Interviewer: What surface of the target does the binder cover?

Designer: A mostly helical patch on glycerol dehydrogenase from Sporolactobacillus inulinus, with hydrophobic side chains bordered by arginines and histidines. No assay stands behind this discussion; the structures and all effects on binding are a model's predictions.

Interviewer: The target sequence is: MDSLTMAGISMEIAGSSAPTSGSEHLISHALDTYGSKPQLHGIQVGVATYLMSKVQDHRYERITKVLQDTGFFTFAKSAGMTIADFDMAIDRAPEMKPMRCTYLHQAEYRDRAHHILHEDPILQDILL

The starting design, a 63-residue minibinder, is: SSRLEQLKKIAKEVKEEDLPDSLVEVIKNELKAILKKAEEEEDEEEKEKIKREAKEILKILDQ

In silico complex, binder last:
Amino acid sequence: MDSLTMAGISMEIAGSSAPTSGSEHLISHALDTYGSKPQLHGIQVGVATYLMSKVQDHRYERITKVLQDTGFFTFAKSAGMTIADFDMAIDRAPEMKPMRCTYLHQAEYRDRAHHILHEDPILQDILL
Amino acid sequence: SSRLEQLKKIAKEVKEEDLPDSLVEVIKNELKAILKKAEEEEDEEEKEKIKREAKEILKILDQ
Repeated sequence: MDSLTMAGISMEIAGSSAPTSGSEHLISHALDTYGSKPQLHGIQVGVATYLMSKVQDHRYERITKVLQDTGFFTFAKSAGMTIADFDMAIDRAPEMKPMRCTYLHQAEYRDRAHHILHEDPILQDILL
Repeated sequence: SSRLEQLKKIAKEVKEEDLPDSLVEVIKNELKAILKKAEEEEDEEEKEKIKREAKEILKILDQ
């Protein structure tokens, strides 16, 4: 059975209701599975959380402050993760849990995530 | 240490403001690194203080 067909059905159902959070964890799963430089879960999830907070326009100032105060961005920069891997992870996130209803299961939010990934000064600084 | 006091304040803010659970994971990974470095500490009193402070922060994060 085609798992993409099942994911397509889930996205259609989700289109009749509000999307759920959790996309940052799917990004991490995709990086673990397909990424060129697997990193510790907390590093991947921290970058994904920052990205998705801007995609969703949800509490991004508060989340950014926590990540700054913990020194996370400097630590993430040293990990050497790449823009290309995050572009891939955004596209593959719905495949990680095809039956879920998350923001990245919707093309509009994947397009927004790709745009922010390439425009945001912090992401441009910490990713190769 | 002052770093652990800063992390304790941040951990309380994350829980009090109900911020994403993924930020709890970020803090836990940093605590793991601090604890691993503490095993190299020769001063047993300082080592035990670091362990005690890290456990306190972990309790906050697990509430």

How do they meet?

Designer: The binder's first helix lies against target Val66, Asp69 and Thr70. The following loop passes target Arg59, Arg62 and Ile63, and the second helix reaches target His41, Thr49, Leu67 and Phe72. Each candidate makes substitutions in the parent sequence, the best binder so far.

Interviewer: What happens with Glu17His and Leu19Gln?

Designer: Both are in the binder's loop. Glu17 forms a salt bridge with target Arg62 and a backbone hydrogen bond to Arg59, while Leu19 rests against both arginines. Predicted affinity falls sharply, and no reliable pose emerges. Losing a negative charge and a hydrophobic side chain together may leave the loop poorly anchored.

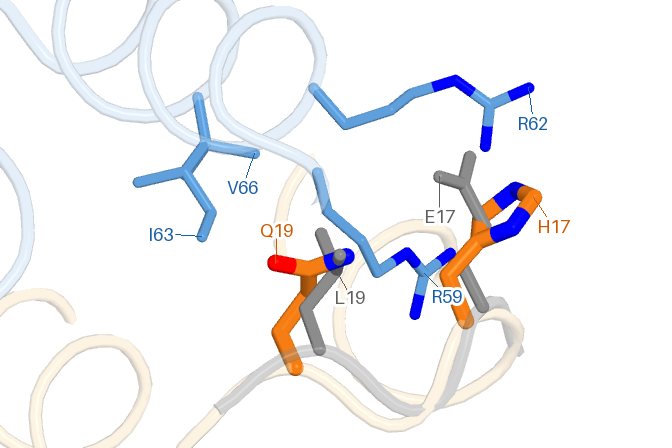
Glu17His and Leu19Gln are overlaid on the parent pose near target Arg59, Arg62, Ile63 and Val66, with old side chains gray, new ones orange and target residues blue. Each close-up shows one of several predicted models, with close polar atoms joined by dashes; the text goes by what most predictions agree on, which may be fewer bonds.

Interviewer: And Ala33Val, in the second helix?

Designer: Ala33 has no consistent contact with the target. The candidate is superior by the score and becomes the parent sequence. Valine grazes target Phe75, and binder Ser22 now meets target Val45. A larger nonpolar group probably helps cover the phenylalanine, though the contact is light.

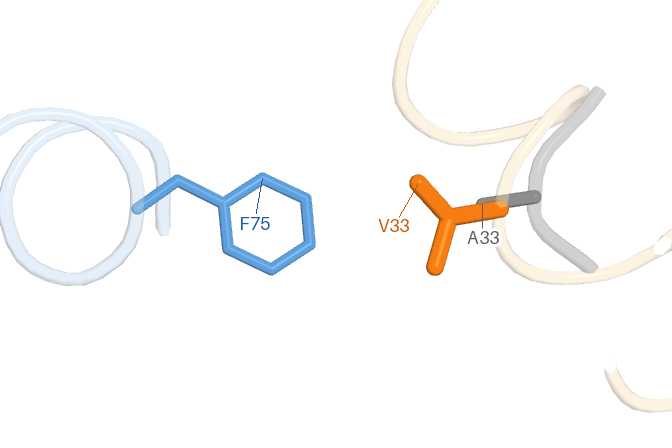
Ala33Val is shown with target Phe75.

Interviewer: What about Asp18Lys with Asp21His?

Designer: Asp18, in the loop, brushes target Arg59. Asp21, in the second helix, hydrogen-bonds to target His25 but sits near the like-charged Glu24. The pair is expected to reduce affinity greatly, and the binder cannot be placed with confidence. Lysine may repel the arginine, or the lost hydrogen bond may matter.

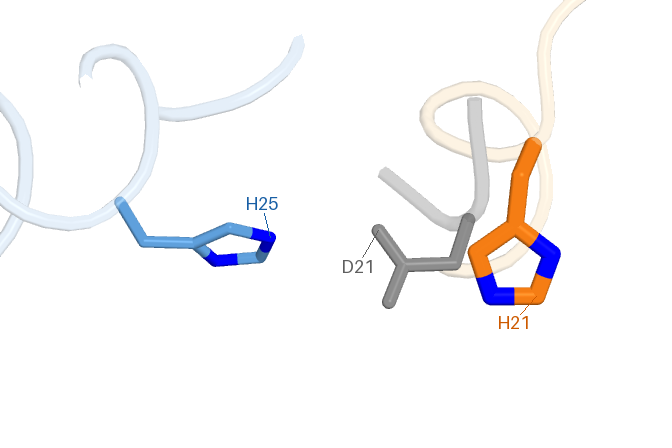
Asp21His is overlaid on the parent pose beside target His25.

Interviewer: How do Glu17Asp and Leu19Met fare?

Designer: In this parent sequence, Glu17 makes salt bridges to target Arg59 and Arg62, and Leu19 lies against both. The candidate is far inferior by the score. Met19 keeps those contacts and adds target Ile63, but Asp17 only skims Arg59. Aspartate seems too short to bridge despite its charge, although the methionine could share the blame.

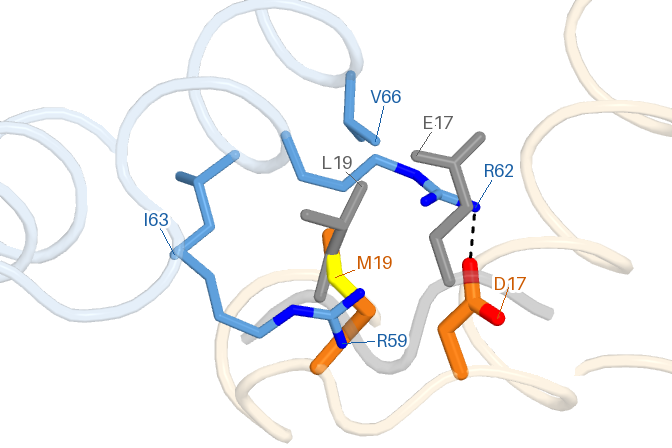
Glu17Asp and Leu19Met appear with target Arg59, Arg62, Ile63 and Val66.

Interviewer: And Glu17Lys with Asn29Ala?

Designer: Glu17 pairs with the arginines, while Asn29, in the second helix, lightly touches target Leu40, Gly42 and Ile43. Predicted affinity falls steeply, with no dependable pose. A positive charge facing arginines is the likely cause, but the alanine's effect is not separated out.

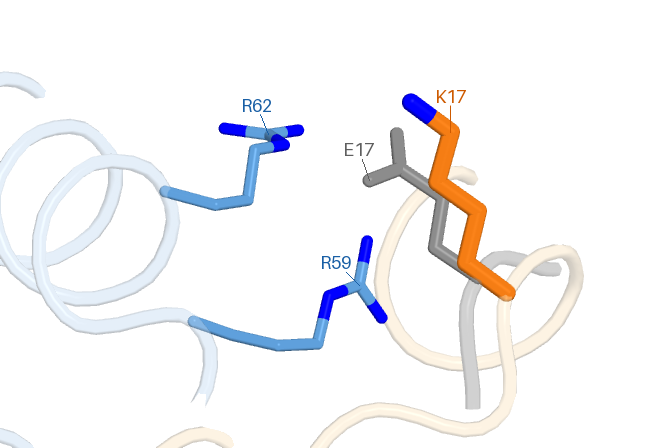
Glu17Lys is overlaid on the parent pose near target Arg59 and Arg62.

Interviewer: What does Pro20Val do?

Designer: Pro20 ends the loop and nestles against target Thr49 and Ile63. This substitution alone is expected to reduce affinity drastically, and the placement becomes uncertain. Valine is also nonpolar, so the proline ring probably matters for its shape or for restraining the backbone.

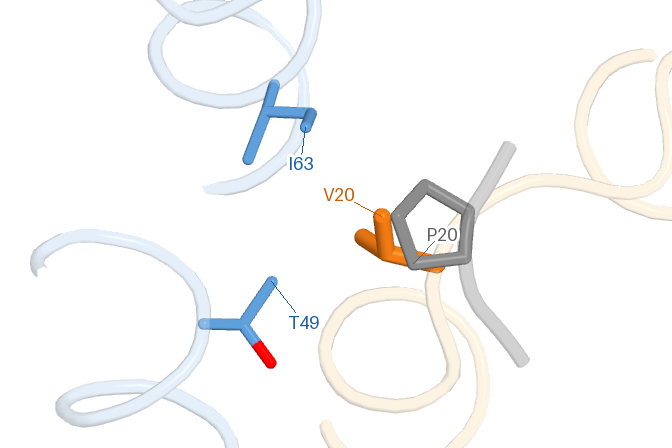
Pro20Val is overlaid on the parent pose with target Thr49 and Ile63.

Interviewer: What of Glu30Met and Leu31Val?

Designer: Both are in the second helix, where Glu30 just reaches target Thr70 and Leu31 has no lasting target contact. Predicted affinity rises, and both substitutions carry forward. Met30 spreads over target Thr70, Gly71 and Phe72, while Val31 stays off the interface. A flexible nonpolar chain plausibly suits this surface better than a carboxylate, though neither change appears alone and contacts also shift around the loop.

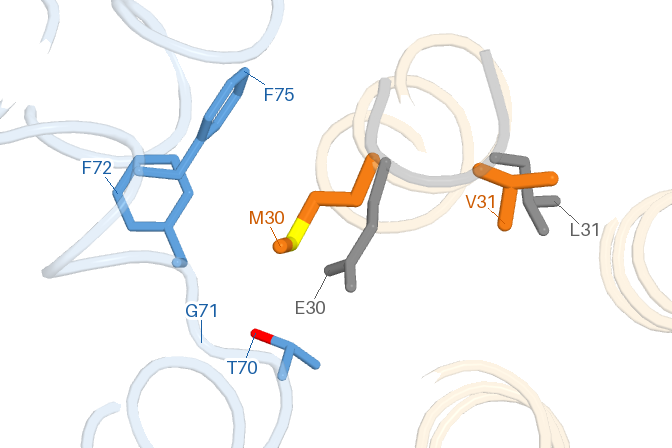
Glu30Met and Leu31Val are shown with target Thr70, Gly71, Phe72 and Phe75.

Interviewer: How about Leu23Phe with Val26Ala?

Designer: From the second helix, Leu23 sits against target Ile63, Val66 and Leu67, and Val26 against Phe72. The candidate is inferior by the score. Phe23 adds target Thr49, but Ala26 loses Phe72 and only grazes Gly46. In the first helix, binder Ile10 and Val14 lose their contacts. The ring may crowd the site while the alanine leaves a gap.

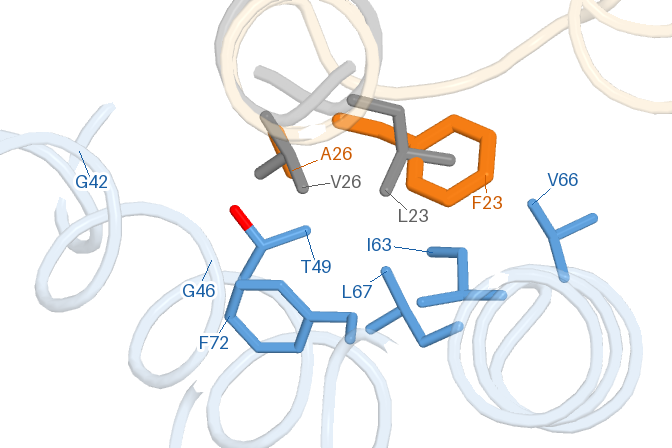
Leu23Phe and Val26Ala appear among target Gly42, Gly46, Thr49, Ile63, Val66, Leu67 and Phe72.

Interviewer: And Glu17Gln with Glu25Tyr?

Designer: Glu17 bridges to the arginines, and Glu25, in the second helix, hydrogen-bonds to target His25 and His41. Here predicted affinity falls. Gln17 still hydrogen-bonds to both arginines, but without a charge. Tyr25 lies against the histidines and target Val45, without glutamate's hydrogen bonds. Either lost carboxylate could account for the decline.

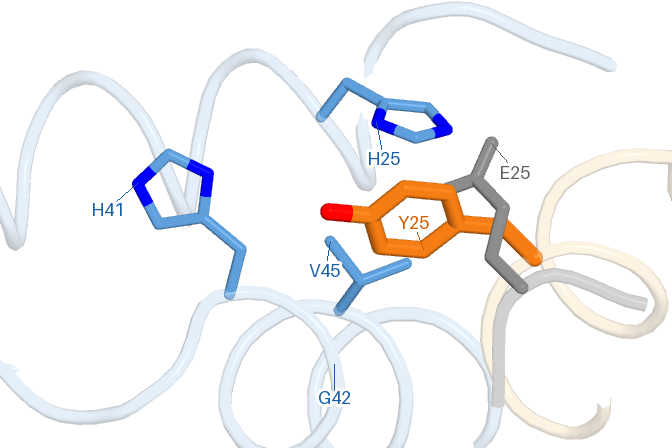
Glu25Tyr is shown with target His25, His41, Gly42 and Val45.

Interviewer: What comes of Gln6Arg and Asn29Leu?

Designer: Gln6, in the first helix, brushes target Asp69, and Asn29 now rests on target Gly42. The pair is expected to enhance affinity and joins the parent sequence. Arg6 still only brushes Asp69, whereas Leu29 contacts target Gly42, Ile43, Phe72 and Phe75. Binder Met30 also reaches Phe75. Filling this hydrophobic patch is the likelier explanation, though the leucine is not isolated.

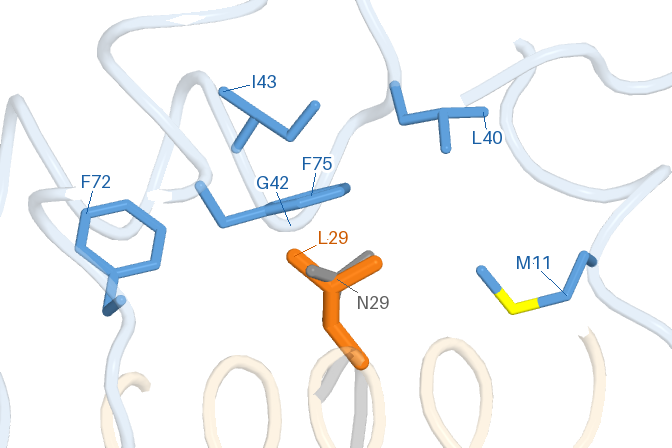
Asn29Leu, with the old binder laid onto the new pose, appears near target Met11, Leu40, Gly42, Ile43, Phe72 and Phe75.

Interviewer: And Leu29Phe with Lys36Met?

Designer: Leu29 occupies that patch, while Lys36, further along the helix, makes no regular target contact. Predicted affinity is essentially unchanged, so the parent sequence stays. Phe29 gains target Leu40 but gives up Phe72, and Met36 remains off the interface. The ring apparently exchanges one hydrophobic contact for another.

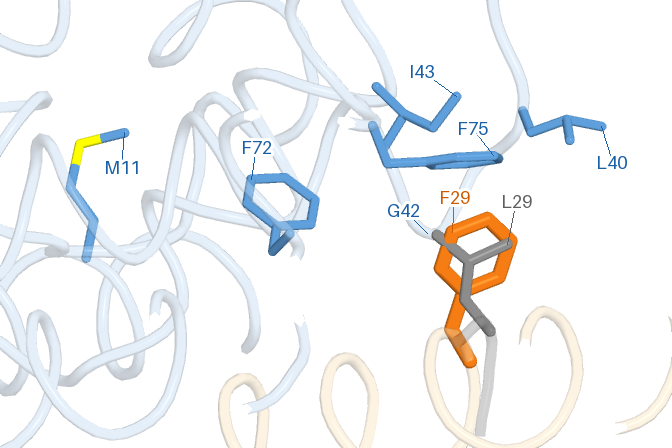
Leu29Phe is shown with target Met11, Leu40, Gly42, Ile43, Phe72 and Phe75.

Interviewer: What about Arg3Leu and Ser22Thr?

Designer: Arg3, in the first helix, has no steady target contact in this parent sequence. Ser22, in the second, hydrogen-bonds to target Thr49. The candidate is about level by the score and is not kept. Thr22 preserves the bond and adds contact with target His25 and Val45, while Leu3 skims Asp69 and Thr70. Retaining the hydroxyl may be why the change is tolerated.

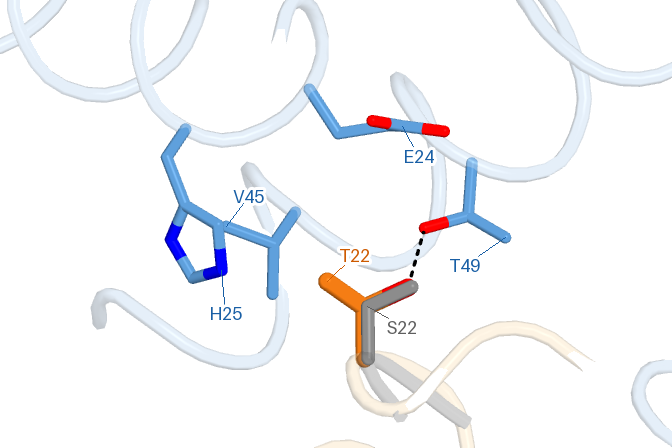
Ser22Thr appears with target Glu24, His25, Val45 and Thr49.

Interviewer: How do Lys32Asn and Leu58Phe do?

Designer: Neither Lys32, in the second helix, nor Leu58, in the third, consistently touches the target. The candidate is superior by the score, and both substitutions are retained. The new side chains make no steady target contact either, so the interface does not explain the gain.

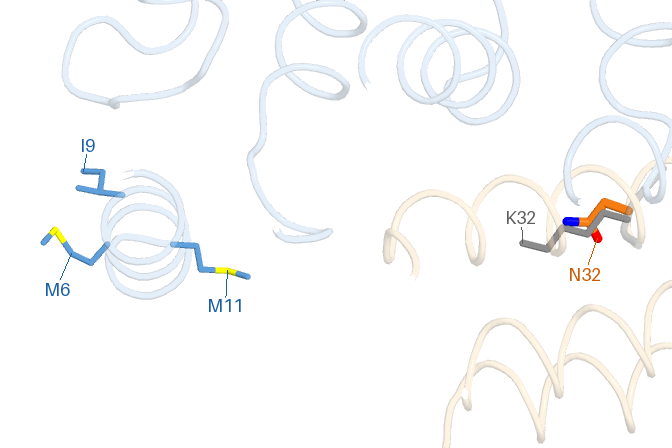
Lys32Asn is shown with target Met6, Ile9 and Met11.

Interviewer: And Leu23Asp?

Designer: Leu23 lies against target Ile63, Val66 and Leu67. Predicted affinity falls a long way, and no trustworthy pose remains. Burying a carboxylate among these nonpolar side chains would probably strip it of water without offering a polar partner.

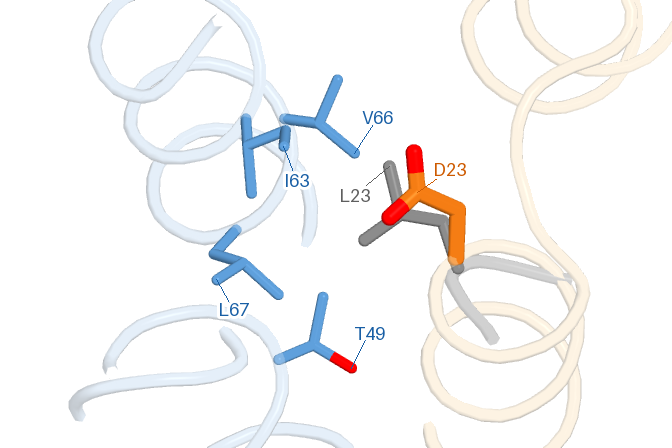
Leu23Asp is overlaid on the parent pose near target Thr49, Ile63, Val66 and Leu67.

Interviewer: What does Leu19Asp do?

Designer: Leu19 leans on target Arg59 and Arg62. The substitution is expected to reduce affinity severely. The binder shifts, rearranging the first helix's contacts, and Asp19 makes only a backbone hydrogen bond to Arg59. An acid might seem a natural partner for arginines, but their side chains also have hydrocarbon stems, which leucine probably covers.

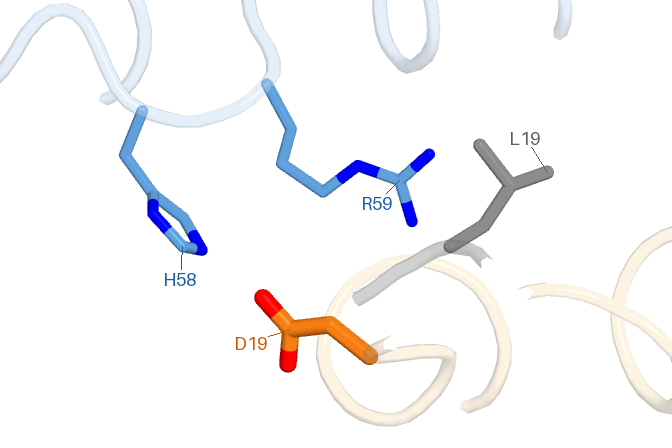
Leu19Asp, with the old binder laid onto the new pose, appears beside target His58 and Arg59.

Interviewer: And Arg6Val with Ile10Val?

Designer: In the first helix, Arg6 lightly touches target Asp69, and Ile10 rests on Asp69 and Thr70. Predicted affinity holds about steady, and the parent sequence stands. Val6 now lies against Asp69, while Val10 moves to target Val66. This edge seems to accept different packing arrangements, and the arginine's charge looks dispensable.

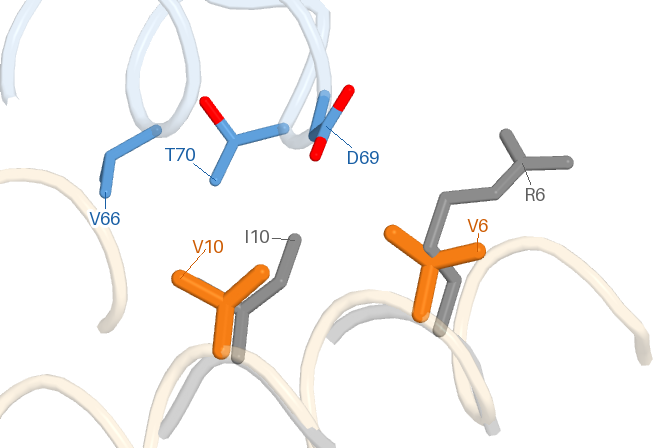
Arg6Val and Ile10Val are shown with target Val66, Asp69 and Thr70.

Interviewer: What about Glu17Gly with Pro20Gln?

Designer: Glu17 bridges to target Arg59 and Arg62, and Pro20 contacts target Thr49 and Ile63. The candidate is far inferior by the score. Gly17 has no stable target contact, Gln20 keeps only Ile63, and the first helix's contacts shift. Besides removing the salt bridges, the pair probably loosens the loop.

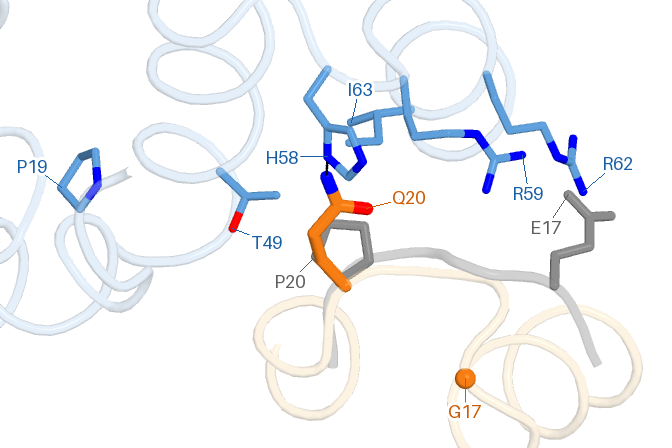
Glu17Gly and Pro20Gln appear with target Pro19, Thr49, His58, Arg59, Arg62 and Ile63.

Interviewer: Which design is best overall?

Designer: The one carrying Gln6Arg, Asn29Leu, Glu30Met, Leu31Val, Lys32Asn, Ala33Val and Leu58Phe. It is far superior to the start by the score, and its interface is predicted with confidence.

Its sequence is: SSRLERLKKIAKEVKEEDLPDSLVEVIKLMVNVILKKAEEEEDEEEKEKIKREAKEIFKILDQ

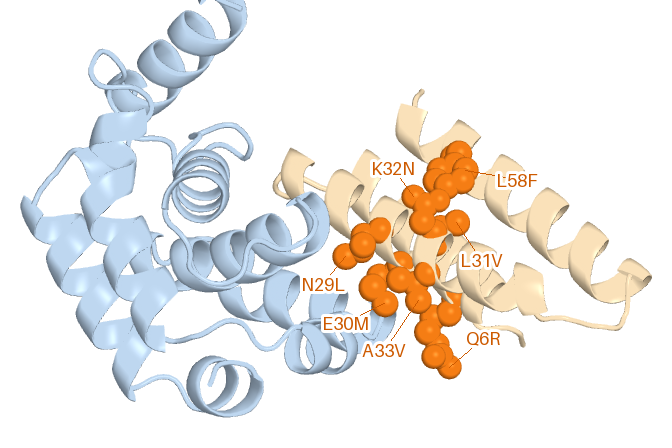
The final complex shows the target in pale blue, the binder in pale orange and the side chains that differ from the start as orange spheres.

Interviewer: What does this target want from a binder?

Designer: The predictions favor a loop with Glu17 reaching target Arg59 and Arg62, Leu19 lying along those arginines, and Pro20 against target Thr49 and Ile63. Every candidate altering one of these is inferior by the score, although Glu17 is never changed alone.

In the binder's second helix, they favor Leu23 and Val26 on the nonpolar surface from target Ile63 to Phe72, with hydrophobic side chains at 29, 30 and 33 extending the cover to target Ile43 and Phe75. Serine or threonine at 22 can bond to target Thr49, and the acids at 18, 21 and 25 appear worth keeping, on evidence from paired substitutions only. The first helix looks more tolerant.

The predictions argue against aspartate at binder positions 19 or 23, replacing Pro20, and shortening, neutralizing or reversing the charged side chain at 17.